The surface this nanobody covers is a largely helical face of a putative two-component system response regulator from Actinomycetes. Leucine, isoleucine and methionine side chains give the helices a hydrophobic character, neighbouring loops add a tyrosine and a phenylalanine, and polar and charged groups lie among them. All the structures and binding outcomes described here are computed predictions, and none comes from an experiment.

Target sequence: MEGDAPIRFCVIDDHDIVLLGLEAMAEREPDLVFAGGAATVEEGRRLVARERPDVLLLDLRLDGRNSFDLCREVRADYPEIAIVMFTAFGNEELLATAIKAGATGYALKDASTAGLPEILRAVRRDGAYFDPRIANAALMAGMGSSGPTVLSERELTIVKLVAEGADNHEIAEQVHVSTHMVKFHVGTLLRRYGARTRTELVRVLMERHLI

Starting nanobody: EVQLVESGGGLVQPGGSLRLSCAASGRIRRPIFMAWYRQAPGKGRELVAGINRTGQKEYADSVKGRFTISRDNAKNTLYLQMNSLRPEDTAVYYCVALALEGVFGGTPTYELIVYWGQGTLVTVSS

This is the structural model for those sequences.
Amino acid sequence: MEGDAPIRFCVIDDHDIVLLGLEAMAEREPDLVFAGGAATVEEGRRLVARERPDVLLLDLRLDGRNSFDLCREVRADYPEIAIVMFTAFGNEELLATAIKAGATGYALKDASTAGLPEILRAVRRDGAYFDPRIANAALMAGMGSSGPTVLSERELTIVKLVAEGADNHEIAEQVHVSTHMVKFHVGTLLRRYGARTRTELVRVLMERHLI
Amino acid sequence: EVQLVESGGGLVQPGGSLRLSCAASGRIRRPIFMAWYRQAPGKGRELVAGINRTGQKEYADSVKGRFTISRDNAKNTLYLQMNSLRPEDTAVYYCVALALEGVFGGTPTYELIVYWGQGTLVTVSS
């Protein structure tokens, strides 16, 4: 680990007060350097490419969508950057989804940034950080079964297409499977999320921030 | 292969104390979260206490003030100090670890893996 160098971090969050608060926090901590903030996915992509931080604090919701696609992109292009989800939303499925997307940290936005310096130091030192409330929720969800379920890449593609209004034939063409298999996947997802209709499925997934 | 080994269970009188230990070995190099769960006869498993690598802790309401969880990150060892034990604390106590593991090939990804110990019996009885 890079023991003596300052920890350079970036923030992608569409709330100006978060960006300002983190910049002010970093000014008070000699081992932390705020390398910049961005409010959108596109600004964030450019920021990460330019600054190449040690840690990226990534908000879960950016302009009405979750940020997991951006997380996957940064992980693929810059595997040396530690990605920490920094969000008001947390549960076992979101944690599992974040990990699969390439995040190695999950921090909940509390009323204060006072705990963030230790989170950044933990990420530098240990390579990871997880809020105990979220980690415990993940264990509890797995106690009676094989563990938290995460939407697969295919399932995610299917639900995004359903949200766009695609029918089973259109979905089958895009994911290169039969319409029978699309119907099977949609049915499985309906049962998994307790939804009676495709519209309800999309609503539930949006409300849980899984799409 | 056995990844988590509990010890320290036994028979104790009400009001007594026990200290449980759990050694993480083998593949579990740096678990991100460790916990004690318990299961009383005829009941489901329940959280007793959990702790992450930074030392942040969670406790079940029924044990707050009586039980203390701690961990030694260097030894990958988890502890539970149980004081003021009551008959309703009688259960099999399980050590549980949540670990972050990499999946290689193409774009690297991570998975959460849950490891369970085999359990240690705590009996609180006169």

Residues are numbered sequentially along each chain, not by an antibody scheme. At the outset, the binder's CDR2 lies along the target from D126 to R133, its CDR1 sets F33 against the helix that begins at target P132, and its CDR3 reaches target L95, I99 and T104. The framework also takes part, covering target N136, L139, M140 and M143. Each variant is made from the current lead and compared with it, beginning with this design.

P108→Q + E111→S, both in CDR3, is predicted to be neutral. Binder P108 only grazes target R75, whereas Q108 makes a backbone hydrogen bond to it. Position 111 stays at the fringe of target I99 as either glutamate or serine. A hydrogen bond at the rim has to compete with water, which may be why the pair brings no net gain, and the starting design remains the lead.

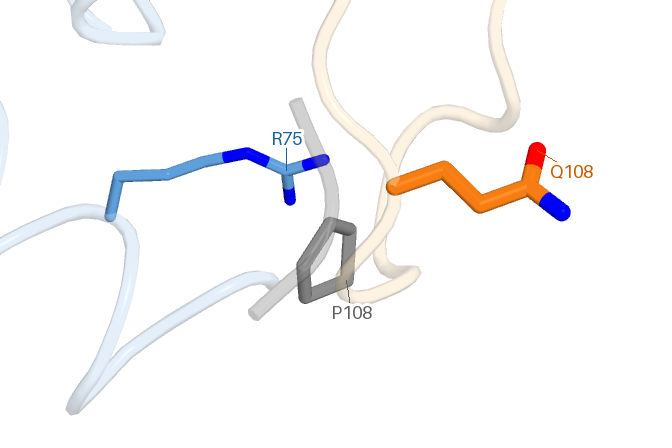
P108→Q beside target R75, with the old side chain in gray, the new one in orange and the target in blue. Only one of the repeated predictions is pictured each time, with dashes for its possible hydrogen bonds; the text follows the consensus of the predictions, so the two can differ.

L100→F + L112→V is predicted to be strongly deleterious. These CDR3 leucines share a mostly nonpolar patch, L100 resting on target I99 and T104, and L112 on target L95 and I99. The variant has no reliable pose to inspect. Enlarging one side chain while shortening the other could spoil their fit, but the blame cannot be divided between them.

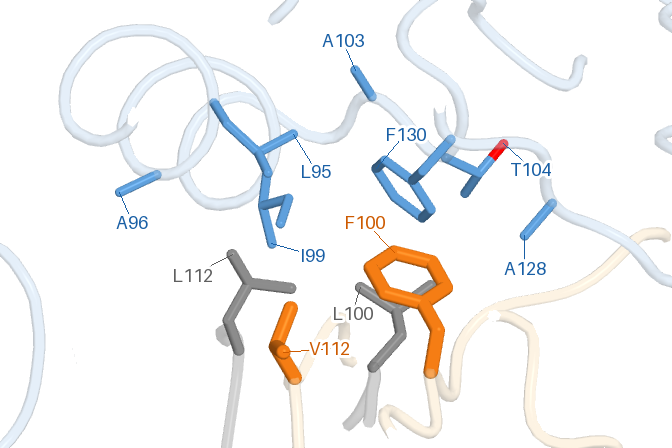
L100→F + L112→V among target residues including L95, I99, T104 and F130.

For R30→D + E58→W, the prediction is also strongly deleterious. In the lead, R30 of CDR1 lies against target D126, and E58 of CDR2 against target P132 and R133. Aspartate would bring like charges together, and tryptophan may be too bulky for its site. Both ideas remain conjecture, since the variant cannot be placed on the target with confidence.

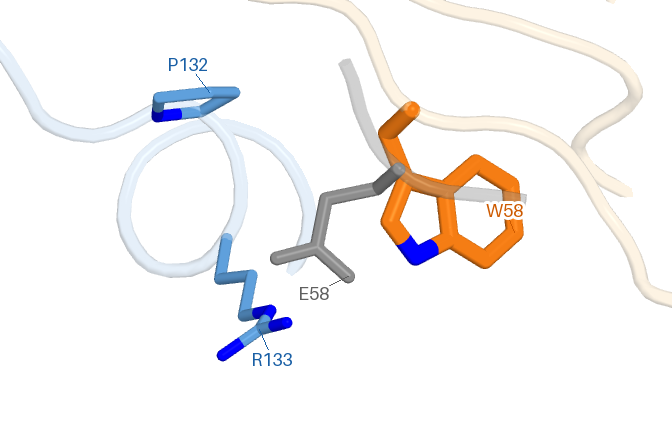
E58→W with target P132 and R133.

E58→A + E111→D shortens two side chains and is predicted to be strongly deleterious. No convincing complex emerges. Alanine would give up most of the reach that lets binder E58 lie on target P132 and R133, while E111 has only a glancing contact with target I99 to lose. That points toward position 58, though the aspartate could also disturb the conformation of CDR3.

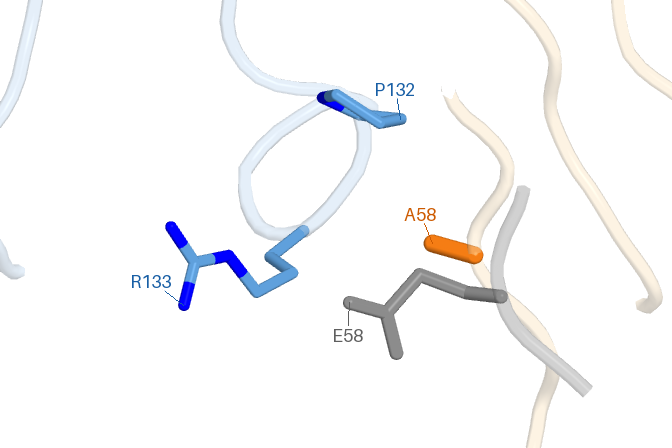
E58→A with target P132 and R133.

T107→W, in CDR3, is neutral in the prediction and is not kept. The threonine brushes target A76, and the much larger tryptophan still only skims target R75 and A76. This position seems to sit too far out for extra hydrophobic surface to become buried.

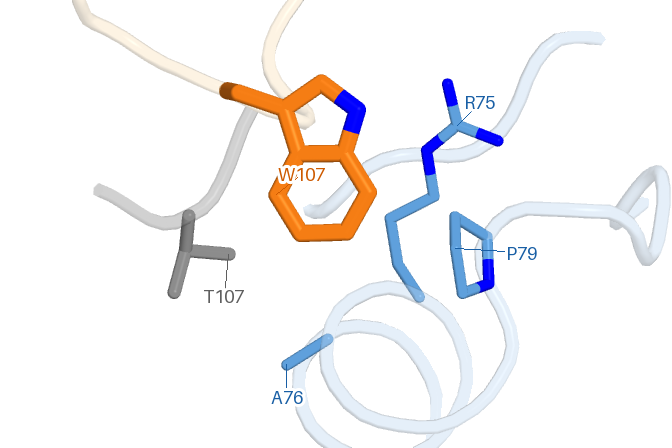
T107→W near target R75, A76 and P79.

Q56→I is predicted to be deleterious. This CDR2 glutamine hydrogen-bonds to target Y129 and lies against both that ring and target P132. Isoleucine keeps the proline contact but loses both interactions with the tyrosine. Binder N52 now also settles against target P132, apparently without making up the difference.

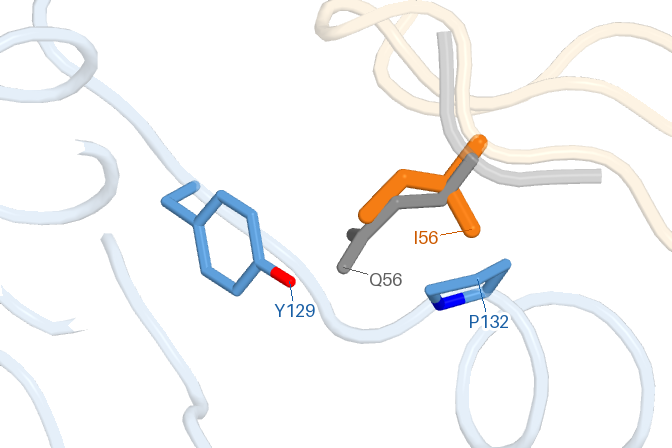
Q56→I with target Y129 and P132.

Nearby in CDR2, T54→A has a neutral predicted effect, so the threonine stays. Alanine still rests on target Y129, as threonine does, which suggests that the hydroxyl and the extra methyl contribute little here.

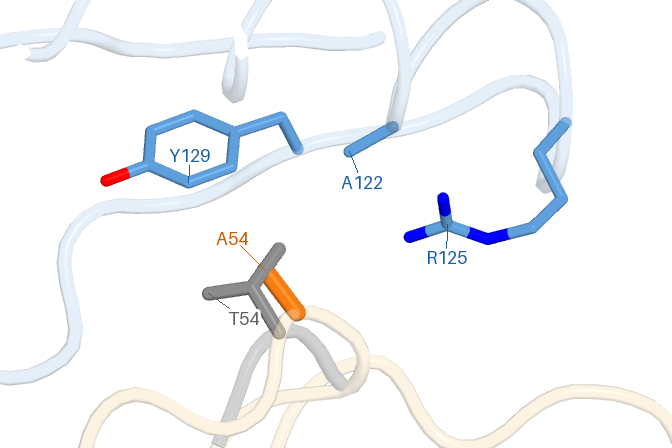
T54→A with target A122, R125 and Y129.

L112→I is predicted to be deleterious. Leucine sits on target L95 and I99, whereas its isomer keeps no persistent contact with the target. The two have the same size and similar hydrophobicity, so shape is the likely cause: isoleucine branches next to the backbone, which changes both where its methyl groups lie and which loop conformations it prefers.

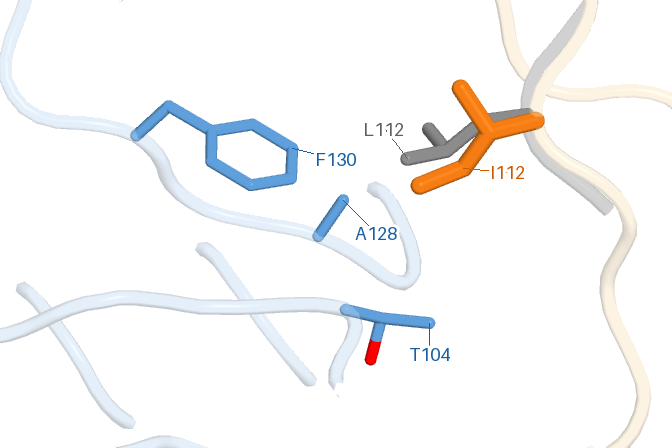
L112→I with target T104, A128 and F130, the old binder superposed on the new pose.

The CDR3 pair T109→Q + E111→W is predicted to be strongly deleterious. In the lead, T109 only just reaches target K100 and E111 only just reaches target I99, yet the variant has no trustworthy pose. Such marginal contacts do not explain a loss this large.

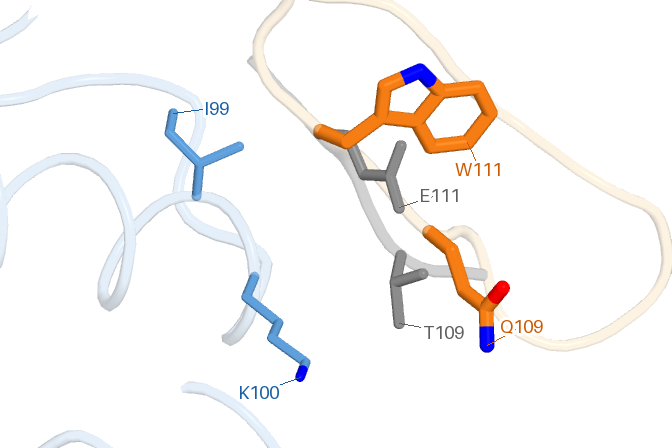
T109→Q + E111→W near target I99 and K100.

E58→L is predicted to be strongly beneficial, and this variant becomes the current lead. Leucine retains the contacts with target P132 and R133 and adds one with target N136. A glutamate beside an arginine looks well matched, but in the model E58 simply lies against it without forming a salt bridge. Leucine probably offers a better surface for the proline ring and the aliphatic stem of the arginine, and avoids the cost of partly burying a charge.

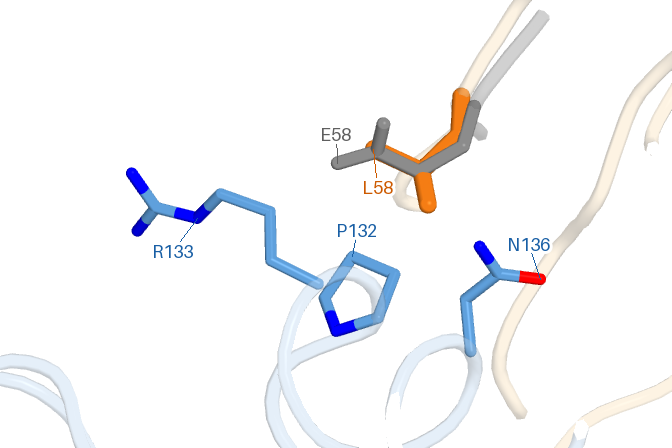
E58→L with target P132, R133 and N136.

On this new background, L58→I is predicted to be neutral, and leucine is retained. Isoleucine holds on to target P132 and N136 while letting go of target R133. The arginine contact therefore looks dispensable, and what seems to count is a medium-sized aliphatic group against the proline and asparagine.

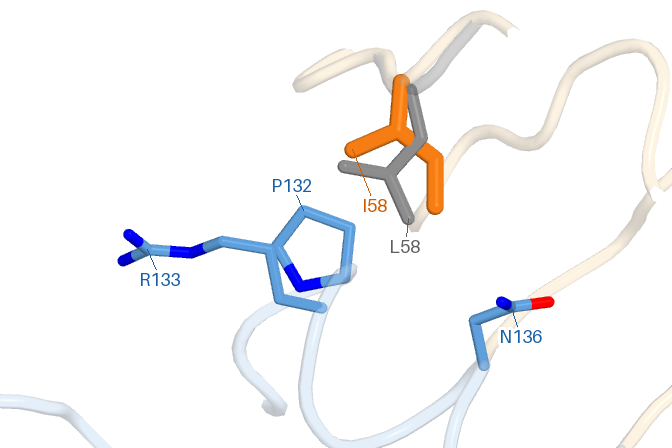
L58→I with target P132, R133 and N136.

V103→I + Y110→F is predicted to be beneficial, and both CDR3 substitutions join L58 in the current lead. Binder V103 has no lasting contact, but the larger isoleucine reaches target T104. Binder Y110, in the preceding lead, hydrogen-bonds to target R75 and lies against it and target T104. Phenylalanine gives up the hydrogen bond, keeps both packing contacts and spreads onto target G102 and A103. Fuller coverage of this loop plausibly outweighs the lost bond, although neither substitution can be credited alone.

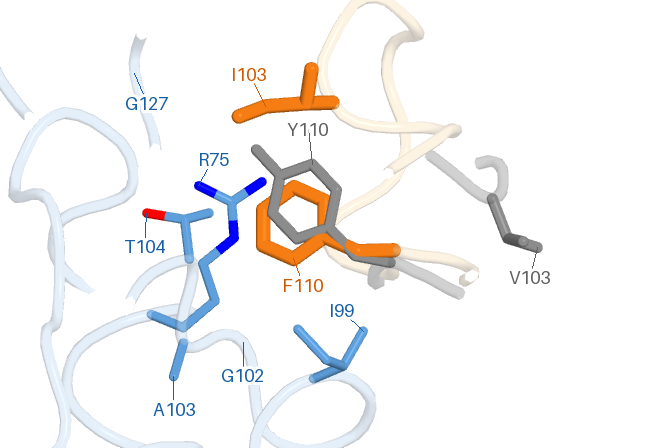
V103→I + Y110→F among target residues including R75, G102, A103 and T104.

The prediction for T107→P is deleterious. Threonine and proline both merely graze target R75, so the contacts offer no explanation. Proline restricts the backbone and removes an amide hydrogen, which could distort CDR3 in a way that the tolerated tryptophan does not.

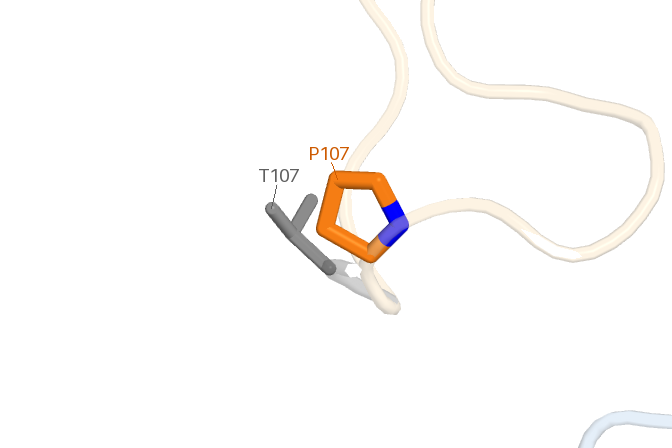
T107→P with the old binder superposed on the new pose and no target residue near enough to draw.

Q56→T is predicted to be strongly deleterious. Like isoleucine, threonine stays on target P132 but neither hydrogen-bonds to target Y129 nor lies against it. Elsewhere, binder F110 loses its contact with target R75. Being polar is apparently not enough at position 56, and the shorter, branched side chain probably cannot reach the tyrosine.

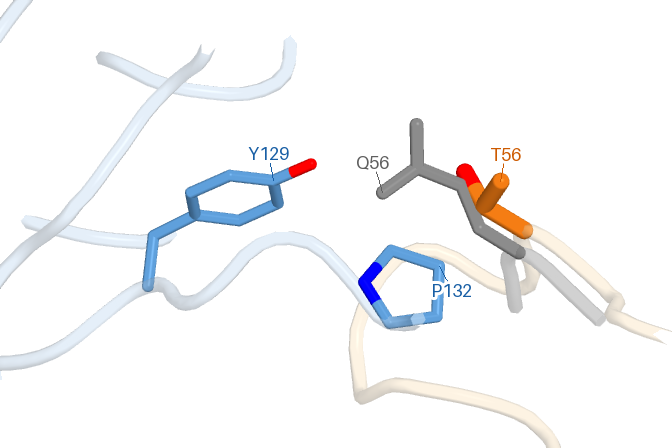
Q56→T with target Y129 and P132.

E111→L is deleterious by prediction. Either side chain makes only passing contact with target I99, so the interface does not account for the result. One possibility is that this position faces solvent and is poorly suited to a hydrophobic group. That would fit the neutral pair containing serine and the deleterious pair containing tryptophan, while the pair containing aspartate would need another cause, such as its alanine at 58.

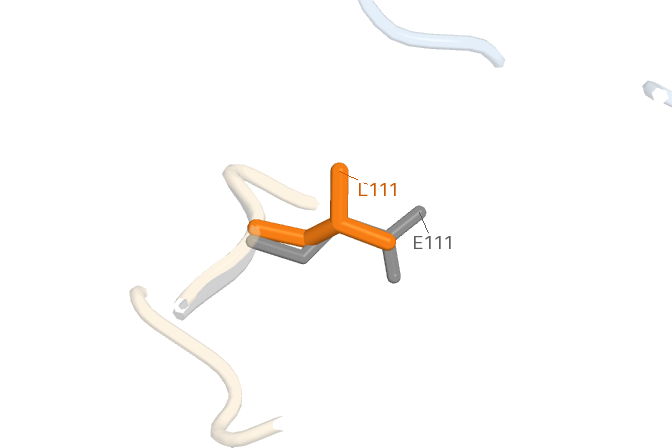
E111→L with the old binder superposed on the new pose and no target residue within drawing distance.

At the base of CDR3, V96→W is predicted to be strongly deleterious. The valine touches target L139, which binder F33 and Y37 also contact, and with tryptophan no dependable pose is found. An indole probably has no room in this already occupied part of the interface.

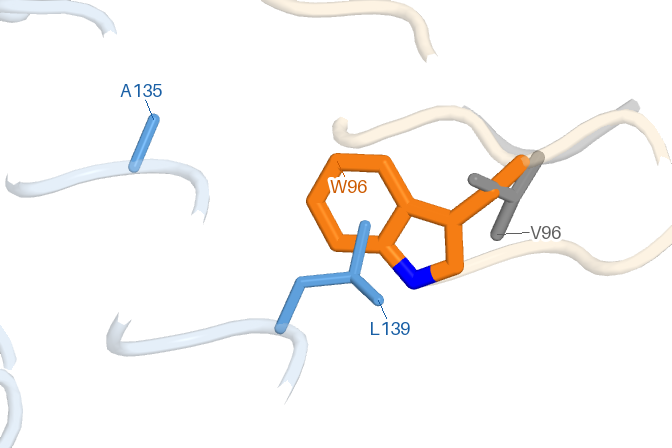
V96→W with target A135 and L139, the variant superposed on the earlier design's pose.

Together, Q56→D + I113→V are predicted to be deleterious. Aspartate preserves a hydrogen bond to target Y129 and the contact with target P132, but no longer lies against the tyrosine. Binder position 113, in CDR3, stays out of steady contact either way. Glutamine may therefore matter for its packing as well as its hydrogen bond, though the new charge or an indirect effect of the valine cannot be excluded.

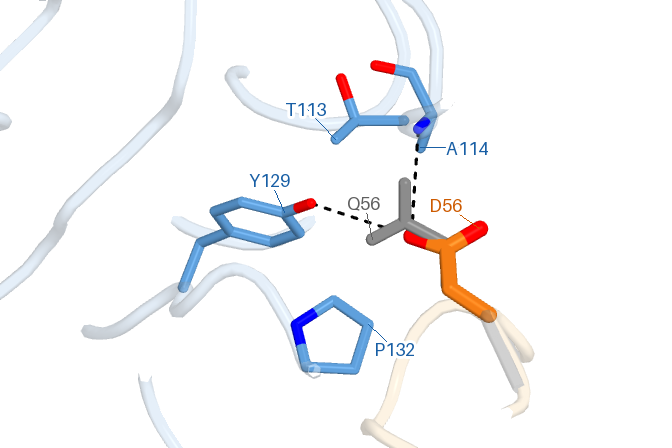
Q56→D with target T113, A114, Y129 and P132.

F33→Y + T107→P is predicted to be neutral, leaving the lead unchanged. The tyrosine keeps the phenylalanine's contacts with target P132, A135, N136 and L139 and adds a hydrogen bond to N136. Meanwhile binder P107 has no stable contact, and binder Y37 loses touch with target M140. Since T107→P alone is deleterious on the same lead, the tyrosine seems to compensate for it, but its effect without the proline is untested.

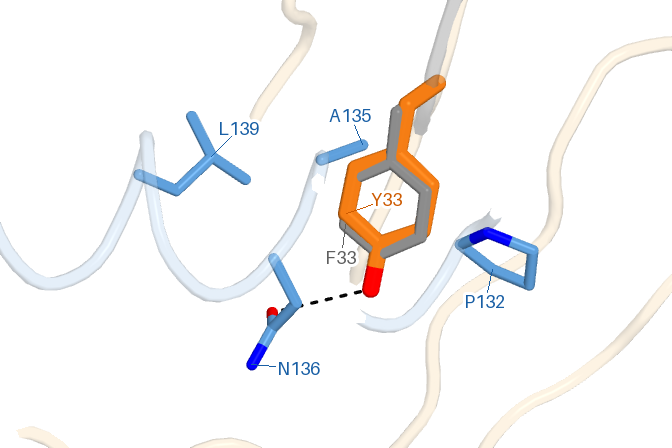
F33→Y with target P132, A135, N136 and L139.

The best design overall carries E58→L + V103→I + Y110→F. Together these are predicted to be strongly beneficial relative to the starting nanobody, and the interface is modelled with confidence.

Final nanobody: EVQLVESGGGLVQPGGSLRLSCAASGRIRRPIFMAWYRQAPGKGRELVAGINRTGQKLYADSVKGRFTISRDNAKNTLYLQMNSLRPEDTAVYYCVALALEGIFGGTPTFELIVYWGQGTLVTVSS

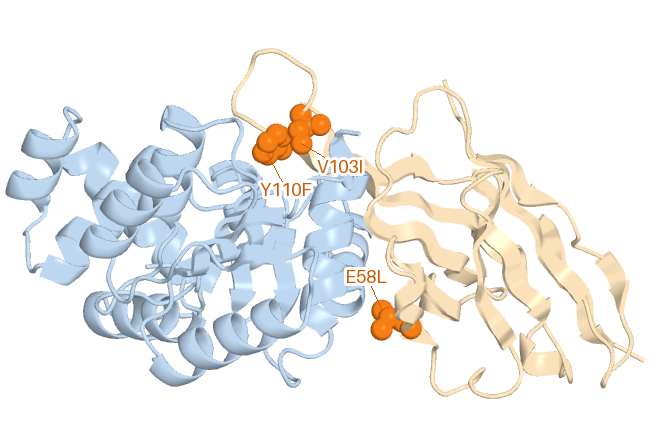
The whole final complex, with the target in pale blue, the binder in pale orange and the side chains that differ from the start as orange spheres.

Against this target, the predictions favor closely fitted nonpolar side chains alongside a few well-placed polar ones. The clearest gain is at binder position 58, where leucine or isoleucine meets target P132 and N136. Glutamine is preferred at binder 56, where it both lies against target Y129 and hydrogen-bonds to it, while threonine or alanine serves at binder 54. In CDR3, the favored arrangement keeps leucines at 100 and 112 around target I99 and combines I103 with F110 over the target loop from G102 to T104.

Along the target helix bearing N136 and L139, the predictions favor an aromatic ring at binder 33 and the compact valine at binder 96. Framework residues Y37, R45, L47 and W116 complete the coverage out to target M143. Binder R53 forms a salt bridge with target D126, and binder R30 and N52 hydrogen-bond to the target backbone at D126 and F130 respectively. These framework and polar contacts look worth preserving, although no variant tests them individually.

The predictions argue against tryptophan at binder 96, isoleucine at 112, shorter side chains at 56, leucine at 111 and proline on its own at 107. Added bulk at the rim of CDR3 brings no predicted gain, and a position that scarcely meets the target is not necessarily free to change.